User: The target is a TusA family sulfurtransferase from Thiobacillus sp.: MPFRPAIFLPPILRTKKALTGLAKGDTLAVVSTDPGSLKDMQAFCKQTGNELVASSANQGEFEFLIRKN

The starting binder is a nanobody: QVQLQESGGGLVQAGGSLRLSCAASRSPASVDYENWYRQPPGMQRELVATIKNKGPKTYADSVKGRFTISRDRARNTVYLQMNSLKPEDTGVYYCNALEPQEGGGVFKVYWGQGTQVTVSS

The predicted pose of the binder on its target:
Amino acid sequence: MPFRPAIFLPPILRTKKALTGLAKGDTLAVVSTDPGSLKDMQAFCKQTGNELVASSANQGEFEFLIRKN
Amino acid sequence: QVQLQESGGGLVQAGGSLRLSCAASRSPASVDYENWYRQPPGMQRELVATIKNKGPKTYADSVKGRFTISRDRARNTVYLQMNSLKPEDTGVYYCNALEPQEGGGVFKVYWGQGTQVTVSS
Repeated sequence: MPFRPAIFLPPILRTKKALTGLAKGDTLAVVSTDPGSLKDMQAFCKQTGNELVASSANQGEFEFLIRKN
Repeated sequence: QVQLQESGGGLVQAGGSLRLSCAASRSPASVDYENWYRQPPGMQRELVATIKNKGPKTYADSVKGRFTISRDRARNTVYLQMNSLKPEDTGVYYCNALEPQEGGGVFKVYWGQGTQVTVSS
């Protein structure tokens, strides 16, 4: 199970904050080293109505591309 | 605002080479990552290569040894040298640049318009 202490939930909060500053159709990238972040980003996009356009893994980094709807 | 423009795409026979360019309209002083993506016909956009401000260049397994990403900082341009092209490399190629946002790990993304690469057998 990936290690994610409760005090380190800022990627979701930072993602939410950054999206409020974007226009409809703009893209945000989130880069994380946490393997659990795919499920988190999938759930976040579904719950907020934004689109997860792409996800990738490369050398221990996970990149997510989110389009603001 | 940074605007990106890809160029260098075209029709090429299998085994051939192309060099793609991604020119930025302004120096993106705070950009940490620049990527090439491609979108094959009927498929989703996929990561091809990454160049970081600090750290190694990385490549998708399908292009390792054939493609090379590079940067000319004086010209604000990122290149993708594509050798030994295969029909499977056909698609629209997009560059992007990731500008870090507060706190790290989150980036505003600037996209180019895309350049078509068609590799015929």

Where do they meet?

Reply: Numbering each chain sequentially, the binder's CDR3 pairs backbones with the target strand running from Thr27 to Val31 and reaches Arg14 on the neighboring helix. CDR1, CDR2 and framework residues meet target Ser56, Asn58, Glu61, Glu63 and Leu65. All structures and binding effects here are computed estimates, untested by experiment.

User: With that design as the template, is L98F+F107Y predicted to be good or bad for binding?

Reply: Good, by a large predicted margin. In CDR3, Phe98 keeps leucine's contact with target Ala29 and also reaches Leu65. Tyr107, like phenylalanine, pairs backbones with target Ala29 and covers Ala29 and Val31. Extra hydrophobic coverage may explain the gain, though neither mutation is isolated. This mutant becomes the template.

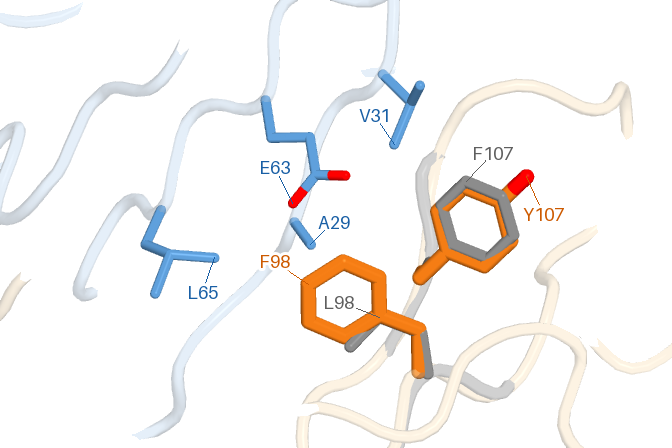
L98F+F107Y near target Ala29, Val31 and Leu65, with old side chains gray, new ones orange and target residues blue. The close-ups each come from a single predicted structure, whose polar contacts are dashed; the description keeps to bonds found in a majority of the models.

User: Might G104L+Y107I be expected to bind more poorly?

Reply: Yes, far poorer binding is expected, and no reliable binding arrangement emerges. Binder Gly104 normally hydrogen-bonds through its backbone to target Arg14. Leucine could restrict that loop, while isoleucine removes the ring over target Val31. Either might be responsible.

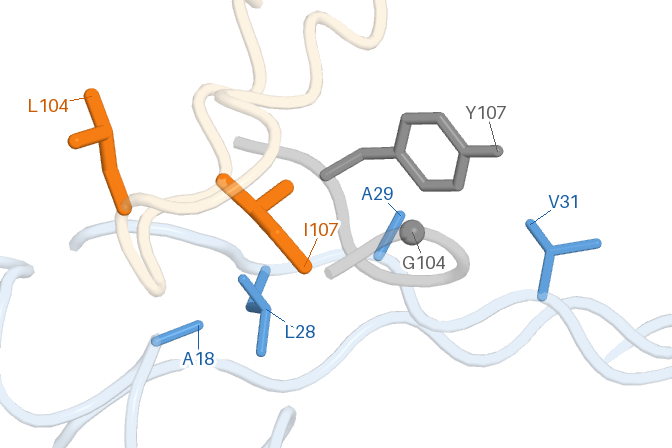
G104L+Y107I overlaid on the template's pose, near target Ala18, Ala29 and Val31.

User: What happens to predicted affinity with Y107H?

Reply: Predicted affinity holds steady. Histidine retains tyrosine's contacts with target Ala29 and Val31 and adds a hydrogen bond to the Ala29 backbone. A smaller ring apparently suffices, but the template keeps tyrosine.

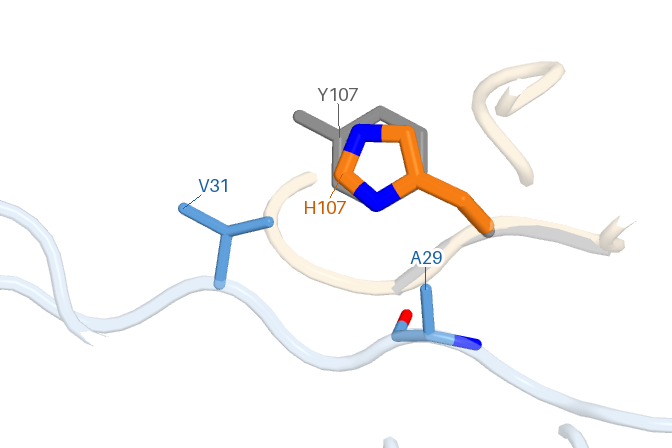
Y107H beside target Ala29 and Val31.

User: Would G103L+V109I be expected to bind less well than the template?

Reply: Yes, much weaker binding is predicted. Leu103 trades glycine's backbone bond to target Arg14 for contacts with Ala6, Arg14 and Lys17. Ile109 keeps valine's strand contacts and adds target Leu65. However, binder Tyr33 and Lys52 lose target Glu61, and binder Thr58 loses its bond to target Asn58, suggesting the added bulk shifts the nanobody.

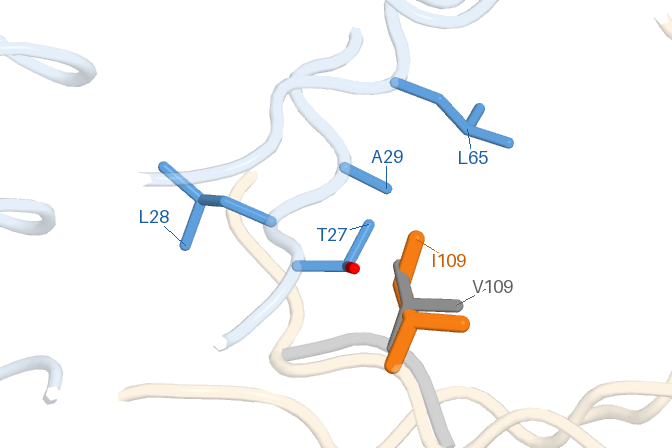
V109I beside target Thr27, Leu28, Ala29 and Leu65.

User: Would swapping the template for T58A+V109S improve our hit?

Reply: No, a large setback is predicted. In CDR2, alanine cannot make threonine's hydrogen bond to target Asn58. Ser109 gains a bond to target Thr27 but gives up valine's contacts with Leu28 and Ala29, plausibly a poor exchange on a hydrophobic surface.

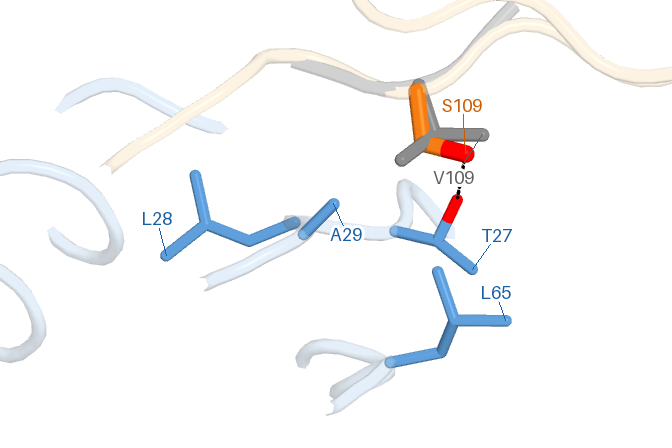
V109S beside target Thr27, Leu28, Ala29 and Leu65.

User: Say we engineered in Y107E. Gain, loss, or no real change?

Reply: A large predicted loss, with the binder's placement left uncertain. Tyrosine's ring covers target Ala29 and Val31, and a charged carboxylate is probably ill suited to that nonpolar patch.

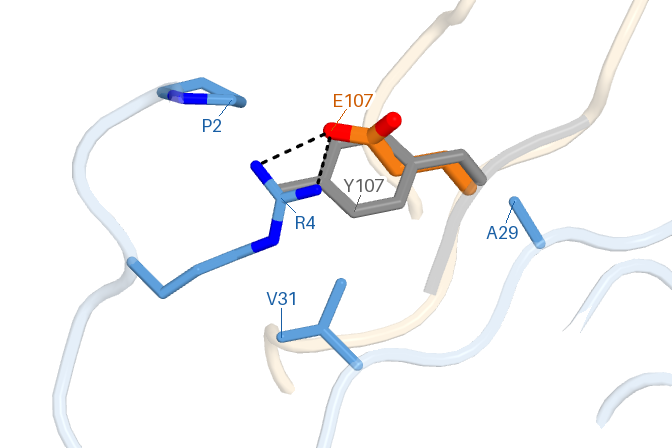
Y107E near target Pro2, Arg4, Ala29 and Val31.

User: Good or bad for predicted binding: Y33F+E102D?

Reply: Very bad, the predictions say. In CDR1, Tyr33 touches target Val31 and hydrogen-bonds to Glu61, whereas phenylalanine, lacking the hydroxyl, makes no lasting contact. The shorter Asp102 loses glutamate's salt bridge to target Lys17, and binder Lys52 loses its bridge to Glu61. These polar losses probably add up.

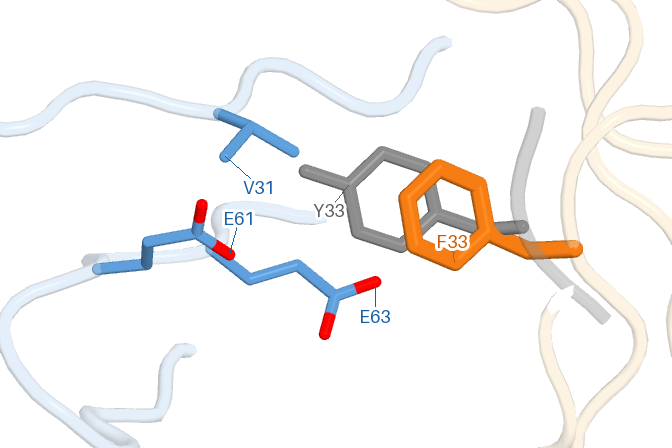
Y33F near target Val31, Glu61 and Glu63.

User: Might V106F be expected to bind more poorly?

Reply: No, it should bind better in the model. Binder Val106 touches target Arg14, Ala18 and Val30. Phenylalanine keeps these and adds Thr15 and Leu28, apparently filling the space between helix and strand more fully. The framework also gains contacts with target Leu52, Val53 and Ala54. This mutant is the new template.

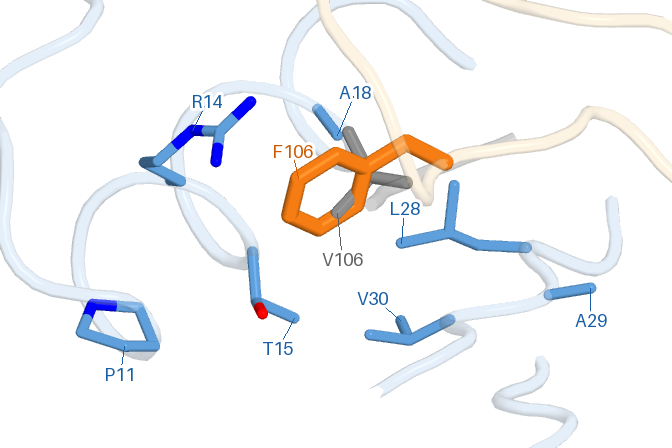
V106F among target Arg14, Thr15, Ala18, Leu28 and Val30.

User: What happens to predicted affinity with E102W+Y107I?

Reply: Predicted affinity falls sharply, and the complex cannot be modeled with confidence. Binder Glu102 has no stable target contact in this template, so suspicion falls on losing the ring over target Ala29 and Val31, though tryptophan's bulk could also interfere.

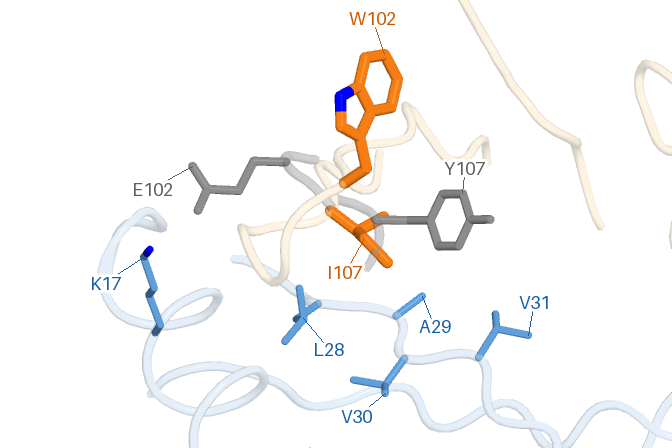
E102W+Y107I overlaid on the template's pose, near target Lys17, Ala29 and Val31.

User: Is F98R predicted to bind less well?

Reply: Yes, far weaker binding is expected. Arginine forms a salt bridge with target Glu63 but abandons phenylalanine's contacts with Ala29 and Leu65, and binder Tyr33 loses its bond to Glu61. The charge pair seems unable to replace the hydrophobic cover.

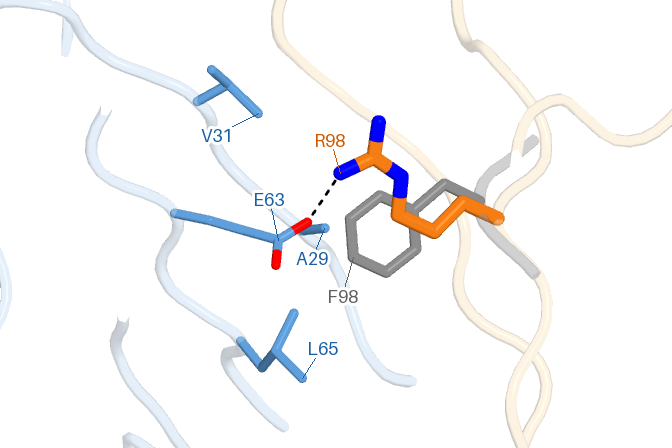
F98R near target Ala29, Glu63 and Leu65.

User: Would swapping to T58Q+F98M improve our hit?

Reply: No, it is a major predicted setback. Binder Gln58 only grazes target Asn58, losing threonine's hydrogen bond. Met98 keeps target Ala29 but misses Leu65, so hydrophobicity alone may not be enough there. The two effects cannot be separated.

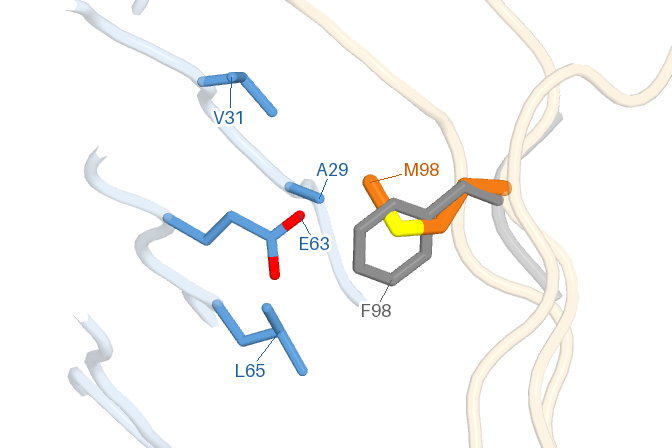
F98M near target Ala29, Val31 and Leu65.

User: Say we engineered in T50G+F98L. Gain, loss, or no real change?

Reply: A large computed loss. Leu98 also keeps target Ala29 and misses Leu65, and framework contacts with target Leu52 through Ala54 are lost. Thr50 in CDR2 merely brushes target Asn58, so glycine removes little direct contact, but it might loosen the binder's own strand.

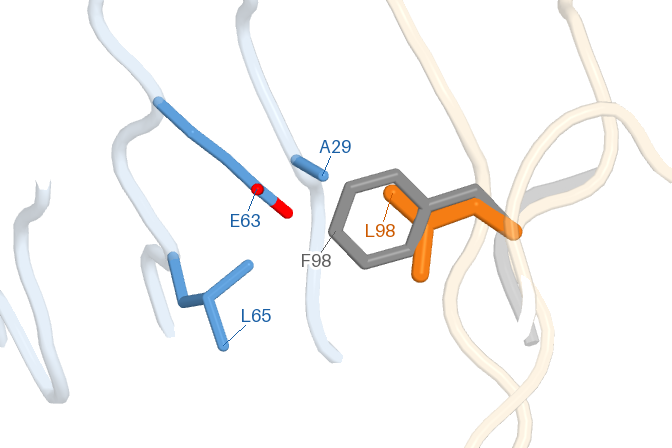
F98L near target Ala29, Glu63 and Leu65.

User: Good or bad for predicted binding: T58N+N96F?

Reply: Neither, according to the predictions. The binder's new Asn58 hydrogen-bonds to target Gln59, where threonine bonds to target Asn58. Phe96 rests against target Leu65, which asparagine hardly reaches, but binder Tyr37 loses that contact. The exchanges appear to cancel, and the template stays.

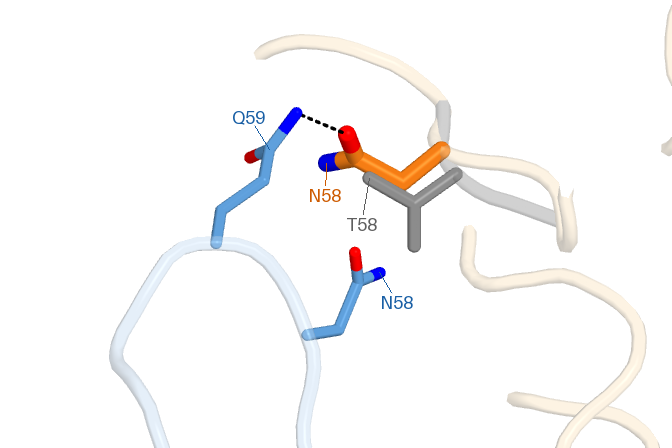
T58N beside target Asn58 and Gln59.

User: Might T50E+Y107I be expected to bind more poorly?

Reply: Yes, much poorer binding is expected, with no dependable docking. Glu50 brings charge to a position bordering target Asn58, and Ile107 again removes the ring over target Ala29 and Val31. The recurrence implicates isoleucine, although it never appears alone.

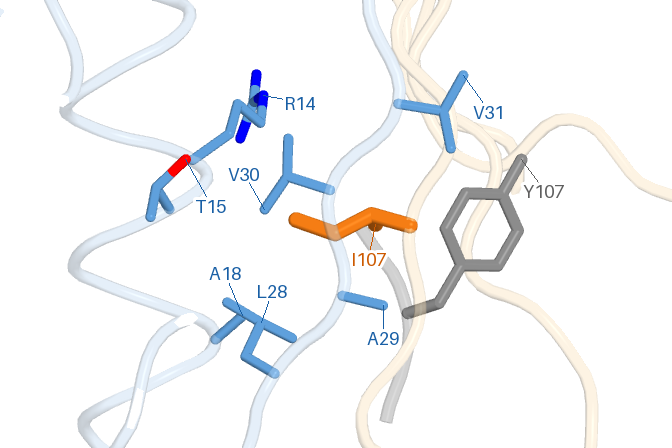
Y107I near target Leu28, Ala29, Val30 and Val31.

User: What happens to predicted affinity with F106I+Y107H?

Reply: Predicted affinity falls. Ile106 keeps target Arg14, Leu28 and Val30 but loses phenylalanine's reach to Thr15 and Ala18. His107 preserves tyrosine's contacts and is neutral alone in an earlier template, so reduced helix contact is the likelier cause.

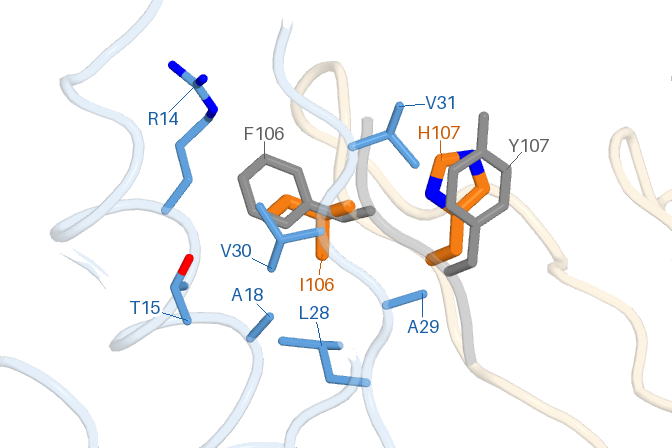
F106I+Y107H near target Thr15, Ala18, Ala29 and Val31.

User: Would Y33R+Q101L be expected to bind less well?

Reply: No, better binding is predicted. Arg33 replaces tyrosine's hydrogen bond to target Glu61 with a salt bridge to Glu63. Leu101 just brushes target Leu28, where glutamine has no persistent contact. Charge complementarity is a plausible explanation, though neither mutation is isolated. Both enter the template.

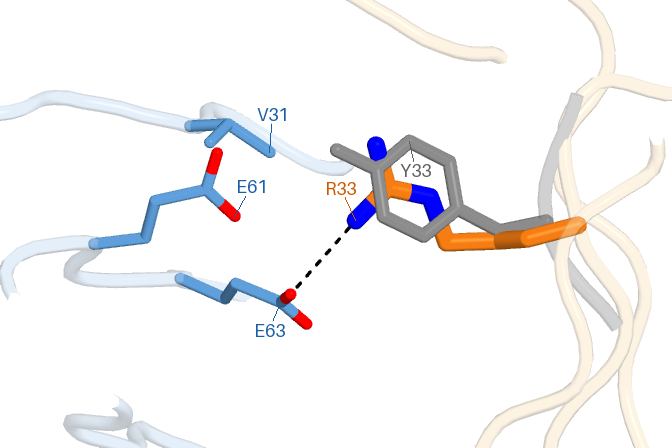
Y33R near target Val31, Glu61 and Glu63.

User: Would swapping to F106Y+Y107E improve our hit?

Reply: No, a large setback is predicted. Tyr106 keeps phenylalanine's contacts and adds hydrogen bonding to target Thr15. Glu107 retains backbone pairing but loses the ring's cover of target Ala29 and Val31 and sits near the like-charged Glu63. Binder Lys52 also loses its salt bridge. Given Y107E's result alone, glutamate is the main suspect.

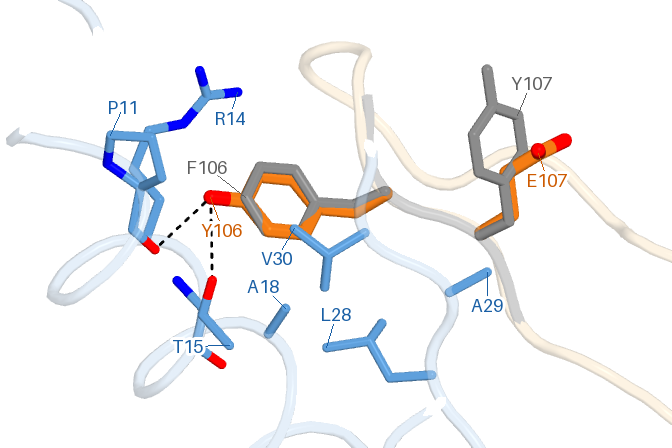
F106Y+Y107E near target Arg14, Thr15, Ala18 and Ala29.

User: Which design comes out best?

Reply: The one carrying Y33R+L98F+Q101L+V106F+F107Y, predicted to bind far better than the start: QVQLQESGGGLVQAGGSLRLSCAASRSPASVDRENWYRQPPGMQRELVATIKNKGPKTYADSVKGRFTISRDRARNTVYLQMNSLKPEDTGVYYCNAFEPLEGGGFYKVYWGQGTQVTVSS

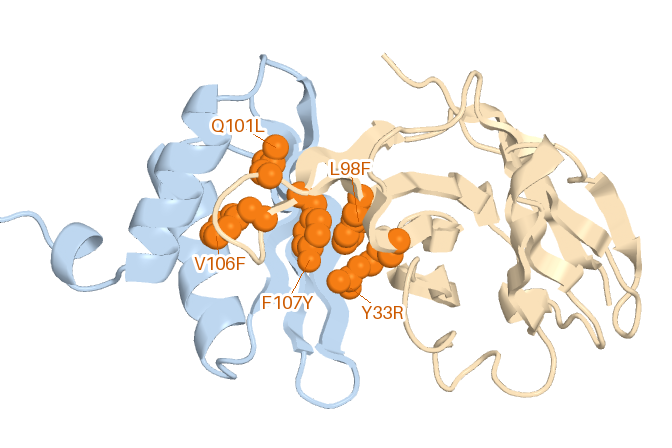
The final complex, target pale blue and binder pale orange, with side chains that differ from the start as orange spheres.

User: What does this target want from a binder?

Reply: The predictions favor a CDR3 that pairs backbones with target Thr27, Ala29 and Val31 and lays rings on the surrounding nonpolar surface. That means Phe98 across target Ala29 and Leu65, Phe106 between helix and strand, and a ring such as tyrosine or histidine at binder position 107. Binder Val109 adds hydrophobic contact, while Gly103 and Gly104 offer their backbones to target Arg14.

At the acidic edge, they favor binder Arg33 and Lys52 facing target Glu63 and Glu61, with a short hydrogen-bonding side chain at binder position 58.

They disfavor arginine at binder position 98 and glutamate at 107. On less certain evidence from paired mutations, they also argue against aliphatic replacements for the three rings, serine at 109, and bulk in place of the loop glycines.